Engineer: The target is small ribosomal subunit protein bS20 from a Hydrogenedentes bacterium: MANIKSQEKRNRTNELARQRNMAVRSKMKTFVKAAEQAIVGGGDDTAVVVTKAISEIDRAAAKGVIHKNSAARKKASLQLQLSKKSAS

The starting nanobody, numbered sequentially along its chain, is: QVQLQESGGGLVQAGSSLRLACAATGSSFSDFIMGWYRQAPGKQRGMVAIIADEDMPRYADSVKGRFTISRDNAKNTVYLQMNSLKPEDTATYYCHASEITDSGGGYRIKAYWGQGTQVTVSS

Here is the predicted structure of the unmutated complex.
């Protein structure tokens, strides 16, 4: 059974992990939004921004911040949006 | 300041292979998205392959399965291995590097281009 010092160390470690996970999630959300905006705008940077967003989605899944099924859906959504823009 | 120098282009027969290289100097390579674009005469420049720092490559549909992008961080160099070349691959190939940073509610991109290397594929 954990004693008081072990519980306090575990609590501090859990907080650091939460902060790290929030940063990973926030960066992913920023670049997903950026990719969606770049797709709508159709600029020369669209491929680069979409690639960055996909990389950040995969990073978040690799670190366990999001489930791999959620990562797959997010990437498929970006790819579908890109496909619809090209078709119009 | 990032400077990009391409090499490895040439004239080859259809079915042959070429390996393009792009040496990057002047800055940290770690947050750059690297890639290759190509432009044939009378056509718009198009993406061929892009790779992020996590080794997640993306390819144009026309080159999937034939081209491979990779990077060597020790040499600050990105490569494009081009197999099973077709006359349709004839173009000037440009190395491209982008630094993308989070800027509050959006992003900033700073892009660098090489001068290009010619690839000509004869039938």
């Amino acid at each position: 059974m954990a004693n008081i010092k072990s519980q306090e160390k575990r609590n501090r470690t859990n907080e650091l992990a939460r902060q790290r996970n929030m940063a990973v999630r926030s960066k992913m959300k920023t670049f997903v939004k950026a990719a969606e905006q770049a797709i709508v705008g159709g600029g020369d940077d669209t491929a680069v921004v979409v690639t960055k967003a996909i990389s950040e989605i995969d990073r978040a899944a690799a670190k366990g911040v999001i489930h791999k099924n959620s990562a797959a859906r997010k990437k498929a959504s970006l790819q579908l949006q890109l496909s619809k823009k090209s078709a119009s | 300041q990032v400077q990009l120098q391409e090499s490895g282009g040439g004239l080859v027969q259809a079915g042959s292979s070429l390996r393009l290289a792009c040496a990057a100097t002047g800055s940290s390579f770690s947050d750059f998205i690297m890639g290759w674009y190509r432009q044939a005469p009378g056509k718009q420049r198009g993406m061929v392959a892009i790779i992020a720092d996590e080794d997640m490559p993306r390819y144009a549909d026309s080159v999937k399965g034939r081209f491979t992008i990779s990077r060597d961080n020790a040499k600050n160099t990105v490569y494009l291995q081009m197999n099973s070349l077709k006359p349709e691959d004839t173009a000037t190939y440009y190395c491209h590097a982008s630094e993308i940073t989070d800027s509050g509610g959006g992003y900033r991109i700073k892009a660098y281009w090489g001068q290009g290397t010619q690839v000509t594929v004869s039938s």

Analyst: All structures and effects on binding here come from computation, not from measurement.

Engineer: What does the nanobody mutation Ser98→Gly in CDR3 do?

Analyst: It is predicted to diminish binding. Serine only grazes the target's Val48, yet with glycine the complex has no reliable pose. So light a contact hardly explains that; glycine may make the loop too flexible.

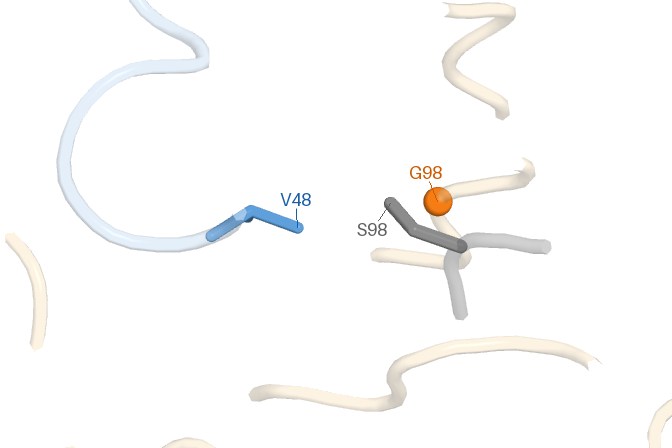
Ser98→Gly beside the target's Val48, with the old side chain gray, the new residue orange and target residues blue. Here and below, any dashes link polar atoms that lie close in one sampled model; a bond that most other predictions lack is treated as absent in the text.

Engineer: And Met56→Asn, in CDR2?

Analyst: The modelled interaction gets much stronger, and this becomes the parent sequence. Methionine just brushes the target's Asp58, while asparagine also lightly touches Thr51, Ile54 and Ser55. The binder's Arg58 stops packing on Thr51. A compact polar amide may suit this partly polar surface, though these faint contacts don't account for the size of the gain.

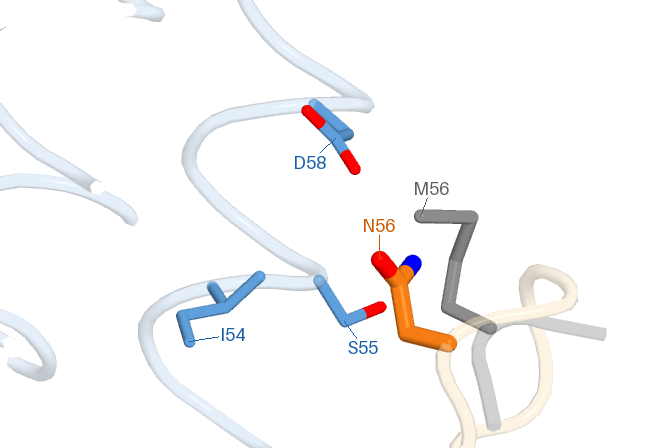
Met56→Asn with the target's Ile54, Ser55 and Asp58.

Engineer: What about Ser98→Ile?

Analyst: Predicted binding falls sharply. Serine's slight contact with the target's Val48 gives way to a complex that cannot be placed with confidence. With glycine also faring poorly, the loop may depend on serine's small size and hydroxyl together.

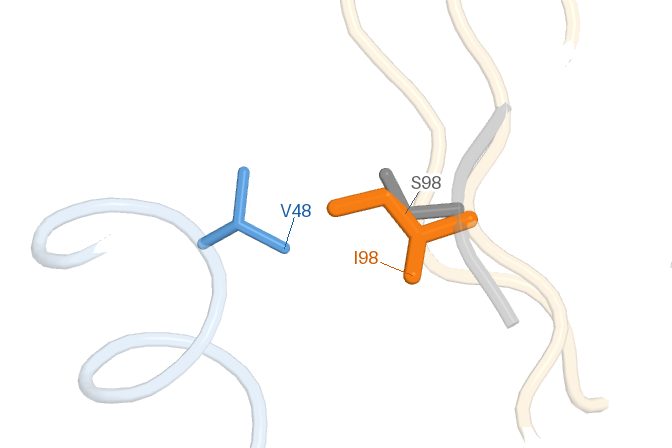
Ser98→Ile, laid onto the earlier design's pose, near the target's Val48.

Engineer: How does Ile100→Arg in CDR3 fare?

Analyst: The modelled interaction gets far weaker. Isoleucine nestles against the target's Phe31, Val48 and Lys52, whereas arginine yields no dependable pose. A long cation probably fits badly in a hydrophobic patch bordered by lysine.

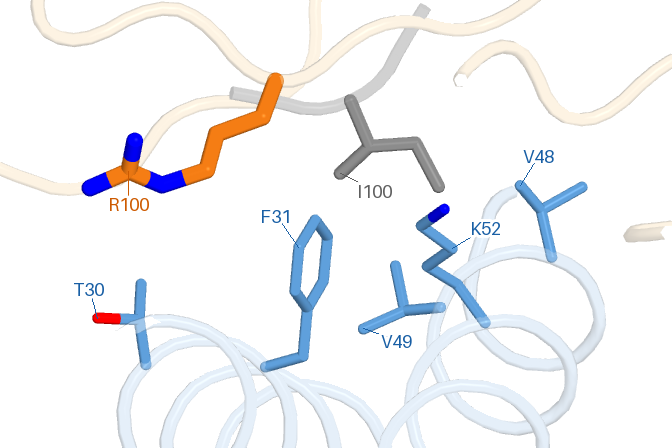
Ile100→Arg with the target's Thr30, Phe31, Val48, Val49 and Lys52.

Engineer: Back in CDR2, what happens with Asn56→Leu?

Analyst: That is expected to diminish binding, so asparagine stays. Leucine rests against the target's Ile54 and Ser55 but gives up the light contacts with Thr51 and Asp58. It is similar in size to asparagine, which suggests that polarity matters here.

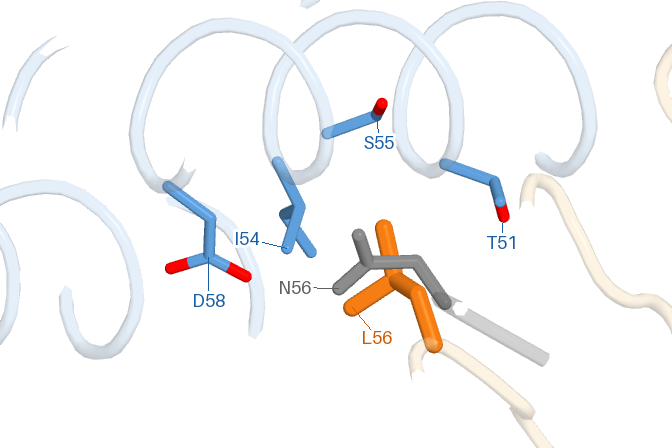
Asn56→Leu with the target's Thr51, Ile54, Ser55 and Asp58.

Engineer: The next round pairs Asp53→Ser in CDR2 with Ile100→Asp.

Analyst: Together they weaken the modelled interaction. Neither residue at binder position 53 makes a lasting contact. Asp100 forms salt bridges with the target's Lys27 and Lys52 and still meets Phe31, but loses Val48. The binder's Tyr107 shifts onto Phe31, leaving Ala34, Val49 and its hydrogen bond to Asp45. The salt bridges may not repay the lost packing, though the two mutations can't be judged separately.

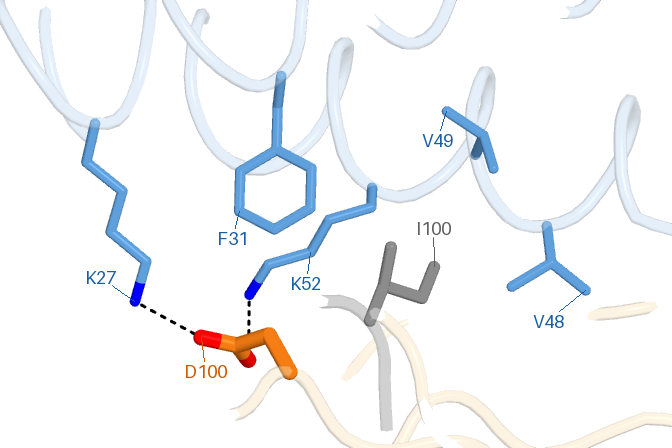
Ile100→Asp with the target's Lys27, Phe31, Val48, Val49 and Lys52.

Engineer: What about Ile33→Leu in CDR1 with Tyr107→Asp in CDR3?

Analyst: The pair is predicted to diminish binding greatly. In the parent sequence, Ile33 sits on the target's Val48 and Lys52, while Tyr107 covers Ala34, Ala38, Asp45 and Val49 and hydrogen-bonds to Asp45. The variant has no trustworthy pose. Replacing a broad ring with an acid beside another acid is a plausible cause, but leucine's altered branching may contribute.

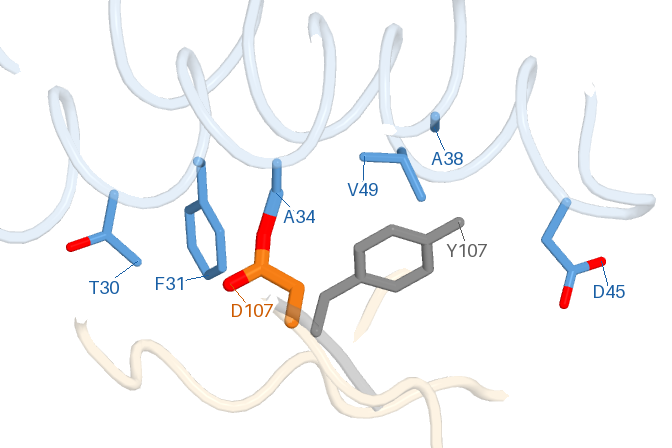
Tyr107→Asp with the target's Thr30, Phe31, Ala34, Ala38, Asp45 and Val49.

Engineer: And Asp55→Gly, in CDR2?

Analyst: This is predicted to boost binding and joins the parent sequence. Neither residue keeps a contact with the target. In CDR1, however, the binder's Ser30 gains a backbone hydrogen bond to the target's Arg59, and Asp31 gains a salt bridge to it, despite nearing the like-charged target residue Glu56. Glycine may ease the CDR2 turn or relieve crowding among its acids, helping indirectly.

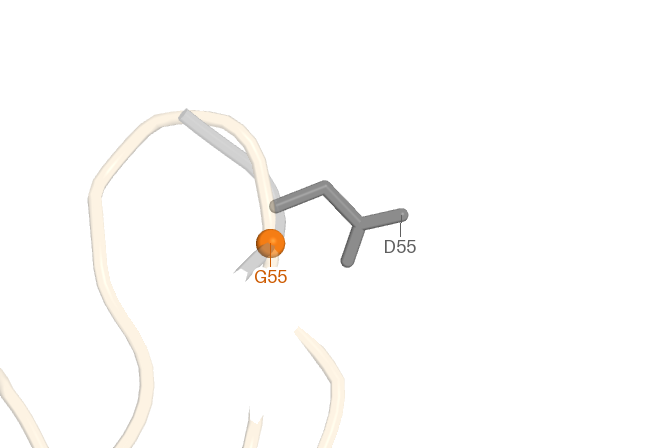
Asp55→Gly, with no target residue close enough to be drawn.

Engineer: What does Asp102→His do in CDR3?

Analyst: The modelled interaction gets weaker. Aspartate leans on the target's Thr30; histidine adds a hydrogen bond to it and reaches Lys27 and Phe31. Meanwhile the binder's Ser30 and Asp31 lose their links to the target's Arg59. The larger ring may shift the nanobody, so local gains need not improve the whole interface.

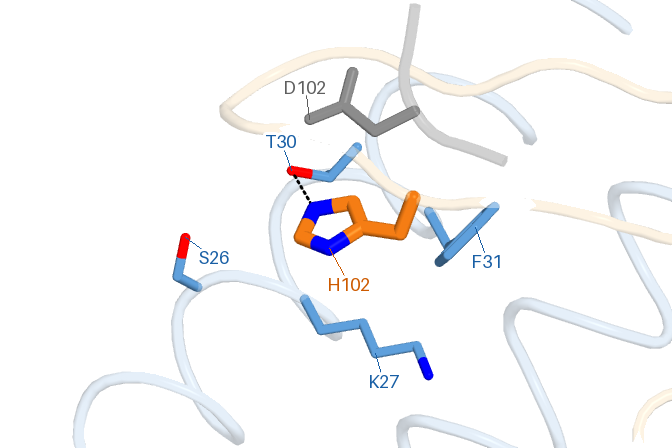
Asp102→His with the target's Ser26, Lys27, Thr30 and Phe31.

Engineer: Next is Asp31→Glu in CDR1 with Arg58→Ile in CDR2.

Analyst: Predicted binding drops steeply. Asp31 has a backbone hydrogen bond to the target's Lys52 and the salt bridge to Arg59; glutamate holds neither. The binder's Arg58 lies against the target's Ala47 and hydrogen-bonds to Gln79, whereas isoleucine meets only Ile54. The binder's Glu54 also lets go of the target's Ser55. Either mutation could be responsible, since each removes polar anchoring.

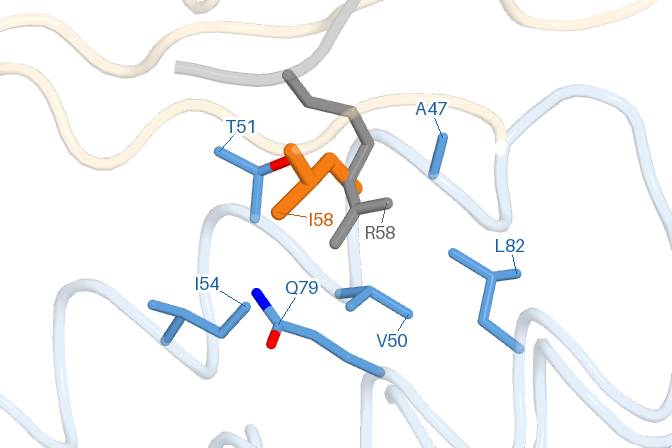
Arg58→Ile with the target's Ala47, Val50, Thr51, Ile54, Gln79 and Leu82.

Engineer: How about Glu54→Asn in CDR2?

Analyst: It is expected to diminish binding. Glutamate hydrogen-bonds to the target's Ser55 and pairs with Arg59, while asparagine merely rests on Ser55. CDR1 loses Arg59 too, and the binder's Asp53 gains a salt bridge with the target's Lys52 but approaches its acidic Glu56. Asparagine seems to surrender the polar bonds without offering much in exchange.

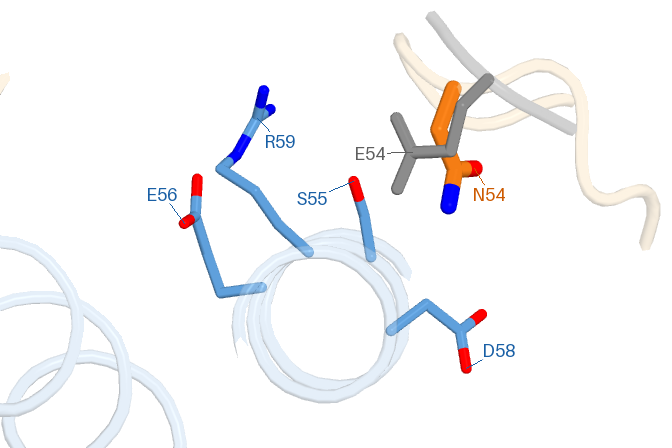
Glu54→Asn with the target's Ser55, Glu56, Asp58 and Arg59.

Engineer: What comes of Arg58→Leu with Ile100→Met?

Analyst: The modelled interaction becomes much weaker. Leucine keeps the target's Ala47 but cannot hydrogen-bond to Gln79. Methionine retains isoleucine's partners and adds the target's Val49, while CDR1 again parts from Arg59. Both pairs that remove the binder's Arg58 fare badly, hinting that its polar tip matters, although neither isolates it.

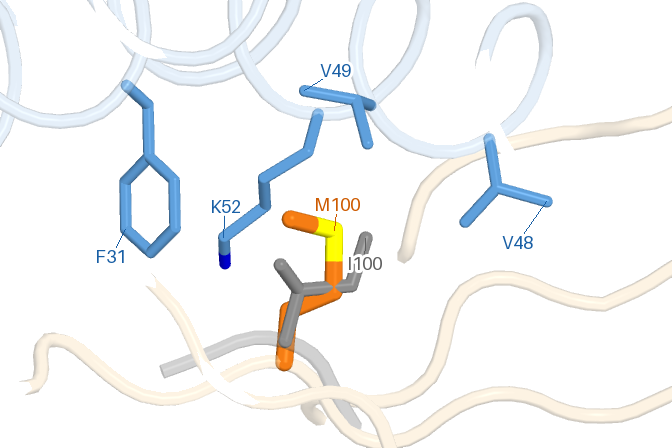
Ile100→Met with the target's Phe31, Val48, Val49 and Lys52.

Engineer: And Asn56→Arg?

Analyst: A large loss of binding is predicted. In the current parent sequence, asparagine sits against the target's Ile54 and hydrogen-bonds to Asp58. Arginine makes a salt bridge with that aspartate but leaves Ile54, and the CDR1 links to Arg59 disappear. Taken with methionine and leucine, this suggests the position needs to be both short and polar.

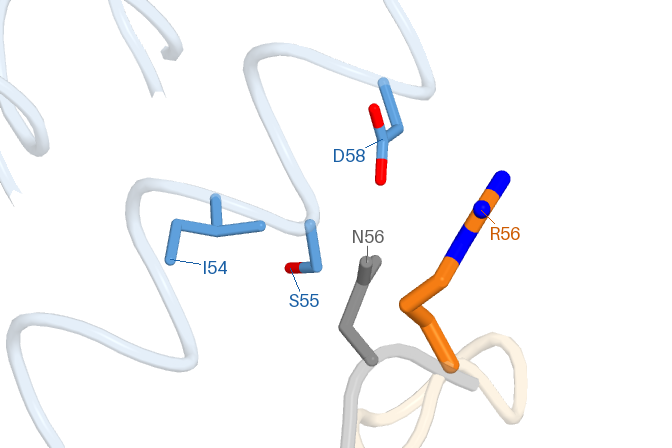
Asn56→Arg with the target's Ile54, Ser55 and Asp58.

Engineer: What if Asp31→Glu comes with Tyr107→Asn?

Analyst: The computed interaction weakens. Glu31 again lacks aspartate's bonds to the target's Lys52 and Arg59. Asn107 only skims the target's Phe31 and Ala34, without tyrosine's broad packing or its hydrogen bond to Asp45. A small amide probably cannot cover that surface, but either mutation may carry the cost.

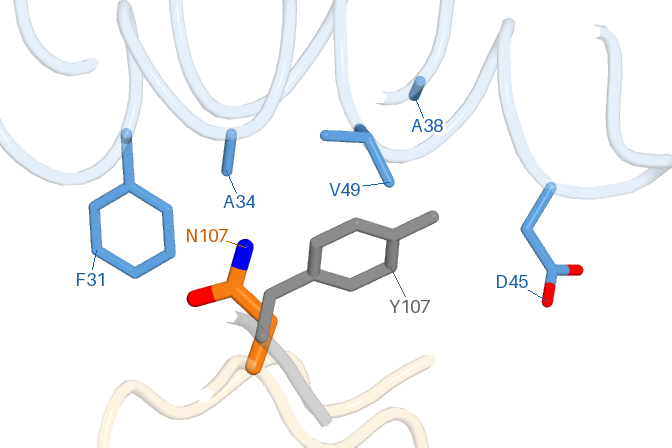
Tyr107→Asn with the target's Phe31, Ala34, Ala38, Asp45 and Val49.

Engineer: What does Ile109→Lys in CDR3 do?

Analyst: Predicted binding is essentially unchanged, so the parent sequence keeps isoleucine. Both side chains lie against the target's Asp45, and lysine's carbon chain can apparently stand in for that contact.

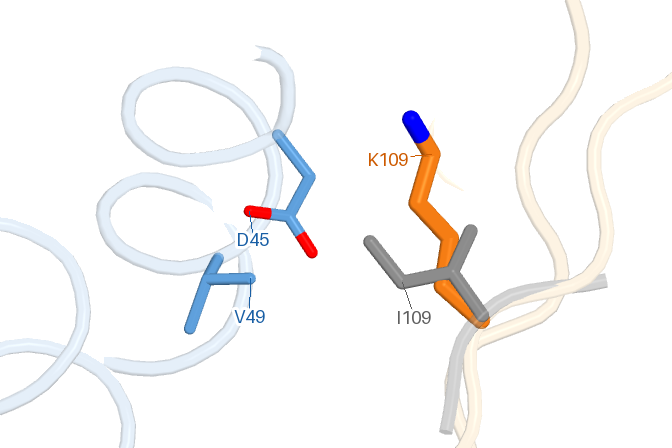
Ile109→Lys with the target's Asp45 and Val49.

Engineer: How do Glu54→Leu and Asp102→Val fare together?

Analyst: They are predicted to boost binding, and both enter the parent sequence. Leu54 trades glutamate's polar bonds for packing on the target's Asp58 and Arg59. Val102 keeps the target's Thr30 and adds Phe31. CDR1 loses its Arg59 links, but the binder's Asp53 now hydrogen-bonds to the target's Ser55, and the Gly105 backbone to Gln37. Added nonpolar contact may outweigh the losses, though neither mutation can be credited alone.

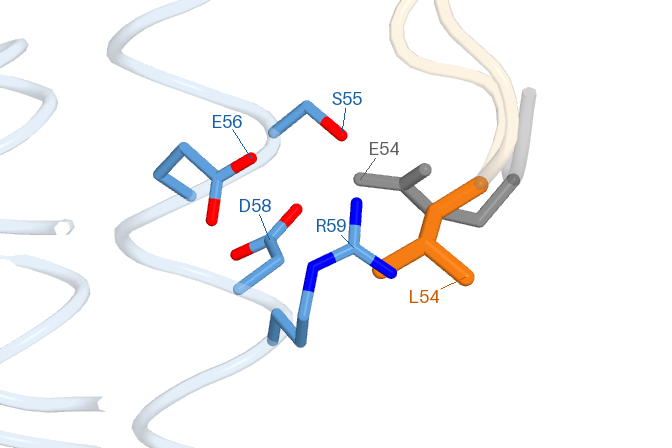
Glu54→Leu with the target's Ser55, Glu56, Asp58 and Arg59.

Engineer: And Ile109→Lys on this new parent sequence?

Analyst: The modelled interaction stays about level, and isoleucine remains. Here it touches the target's Asp45 and Val49. Lysine gains a salt bridge to Asp45 but loses Val49, and the binder's Gly105 releases Gln37. These changes appear to cancel.

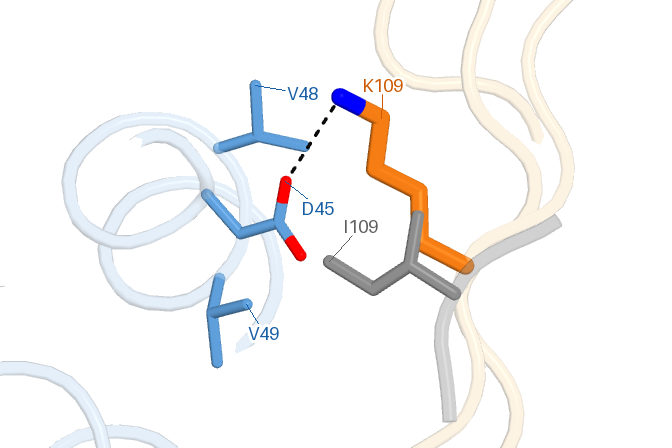
Ile109→Lys with the target's Asp45, Val48 and Val49.

Engineer: Which design comes out best overall?

Analyst: The one carrying Glu54→Leu, Asp55→Gly, Met56→Asn and Asp102→Val, which has a confidently modelled interface and is predicted to bind far better than the start: QVQLQESGGGLVQAGSSLRLACAATGSSFSDFIMGWYRQAPGKQRGMVAIIADLGNPRYADSVKGRFTISRDNAKNTVYLQMNSLKPEDTATYYCHASEITVSGGGYRIKAYWGQGTQVTVSS

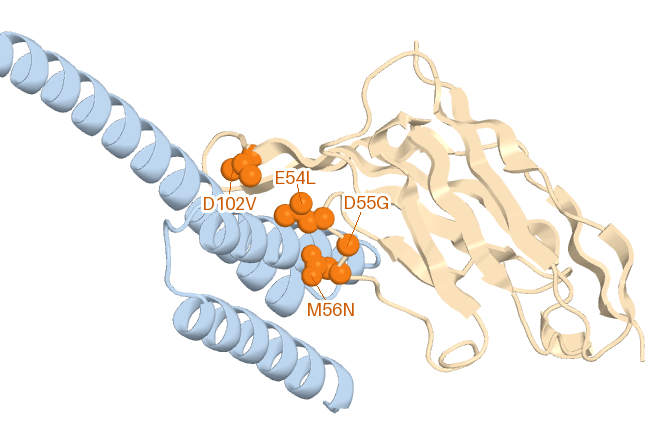
The whole final complex, with the target pale blue, the binder pale orange and side chains that differ from the start as orange spheres.

Engineer: So what does this target want from a binder?

Analyst: The predictions favor hydrophobic cover for its helical surface around Phe31, Ala47, Val48 and Val49. The binder's Ile33, Ile50, Ile100 and Val102 supply much of that, with Tyr107 adding a broad ring and a hydrogen bond to the target's Asp45.

Around that patch, they favor a short polar Asn56 for the target's Asp58, and a long Arg58 reaching the target's Gln79. The binder's Asp53 engages the target's Ser55 and Arg59, Leu54 adds packing nearby, and the Asp31 backbone holds the target's Lys52. Gly55 and Ser98 seem to matter through loop shape, while binder position 109 accepts isoleucine or lysine. The support for the binder's Asp31, Ile33, Asp53, Leu54, Arg58, Val102 and Tyr107 rests on paired mutations and is less certain, and Ile50 is never varied.

The predictions disfavor charge at binder position 100, especially arginine, as well as long or hydrophobic side chains at 56, glycine or isoleucine at 98, asparagine at 54 and histidine at 102. They also caution against trading established packing for a new salt bridge.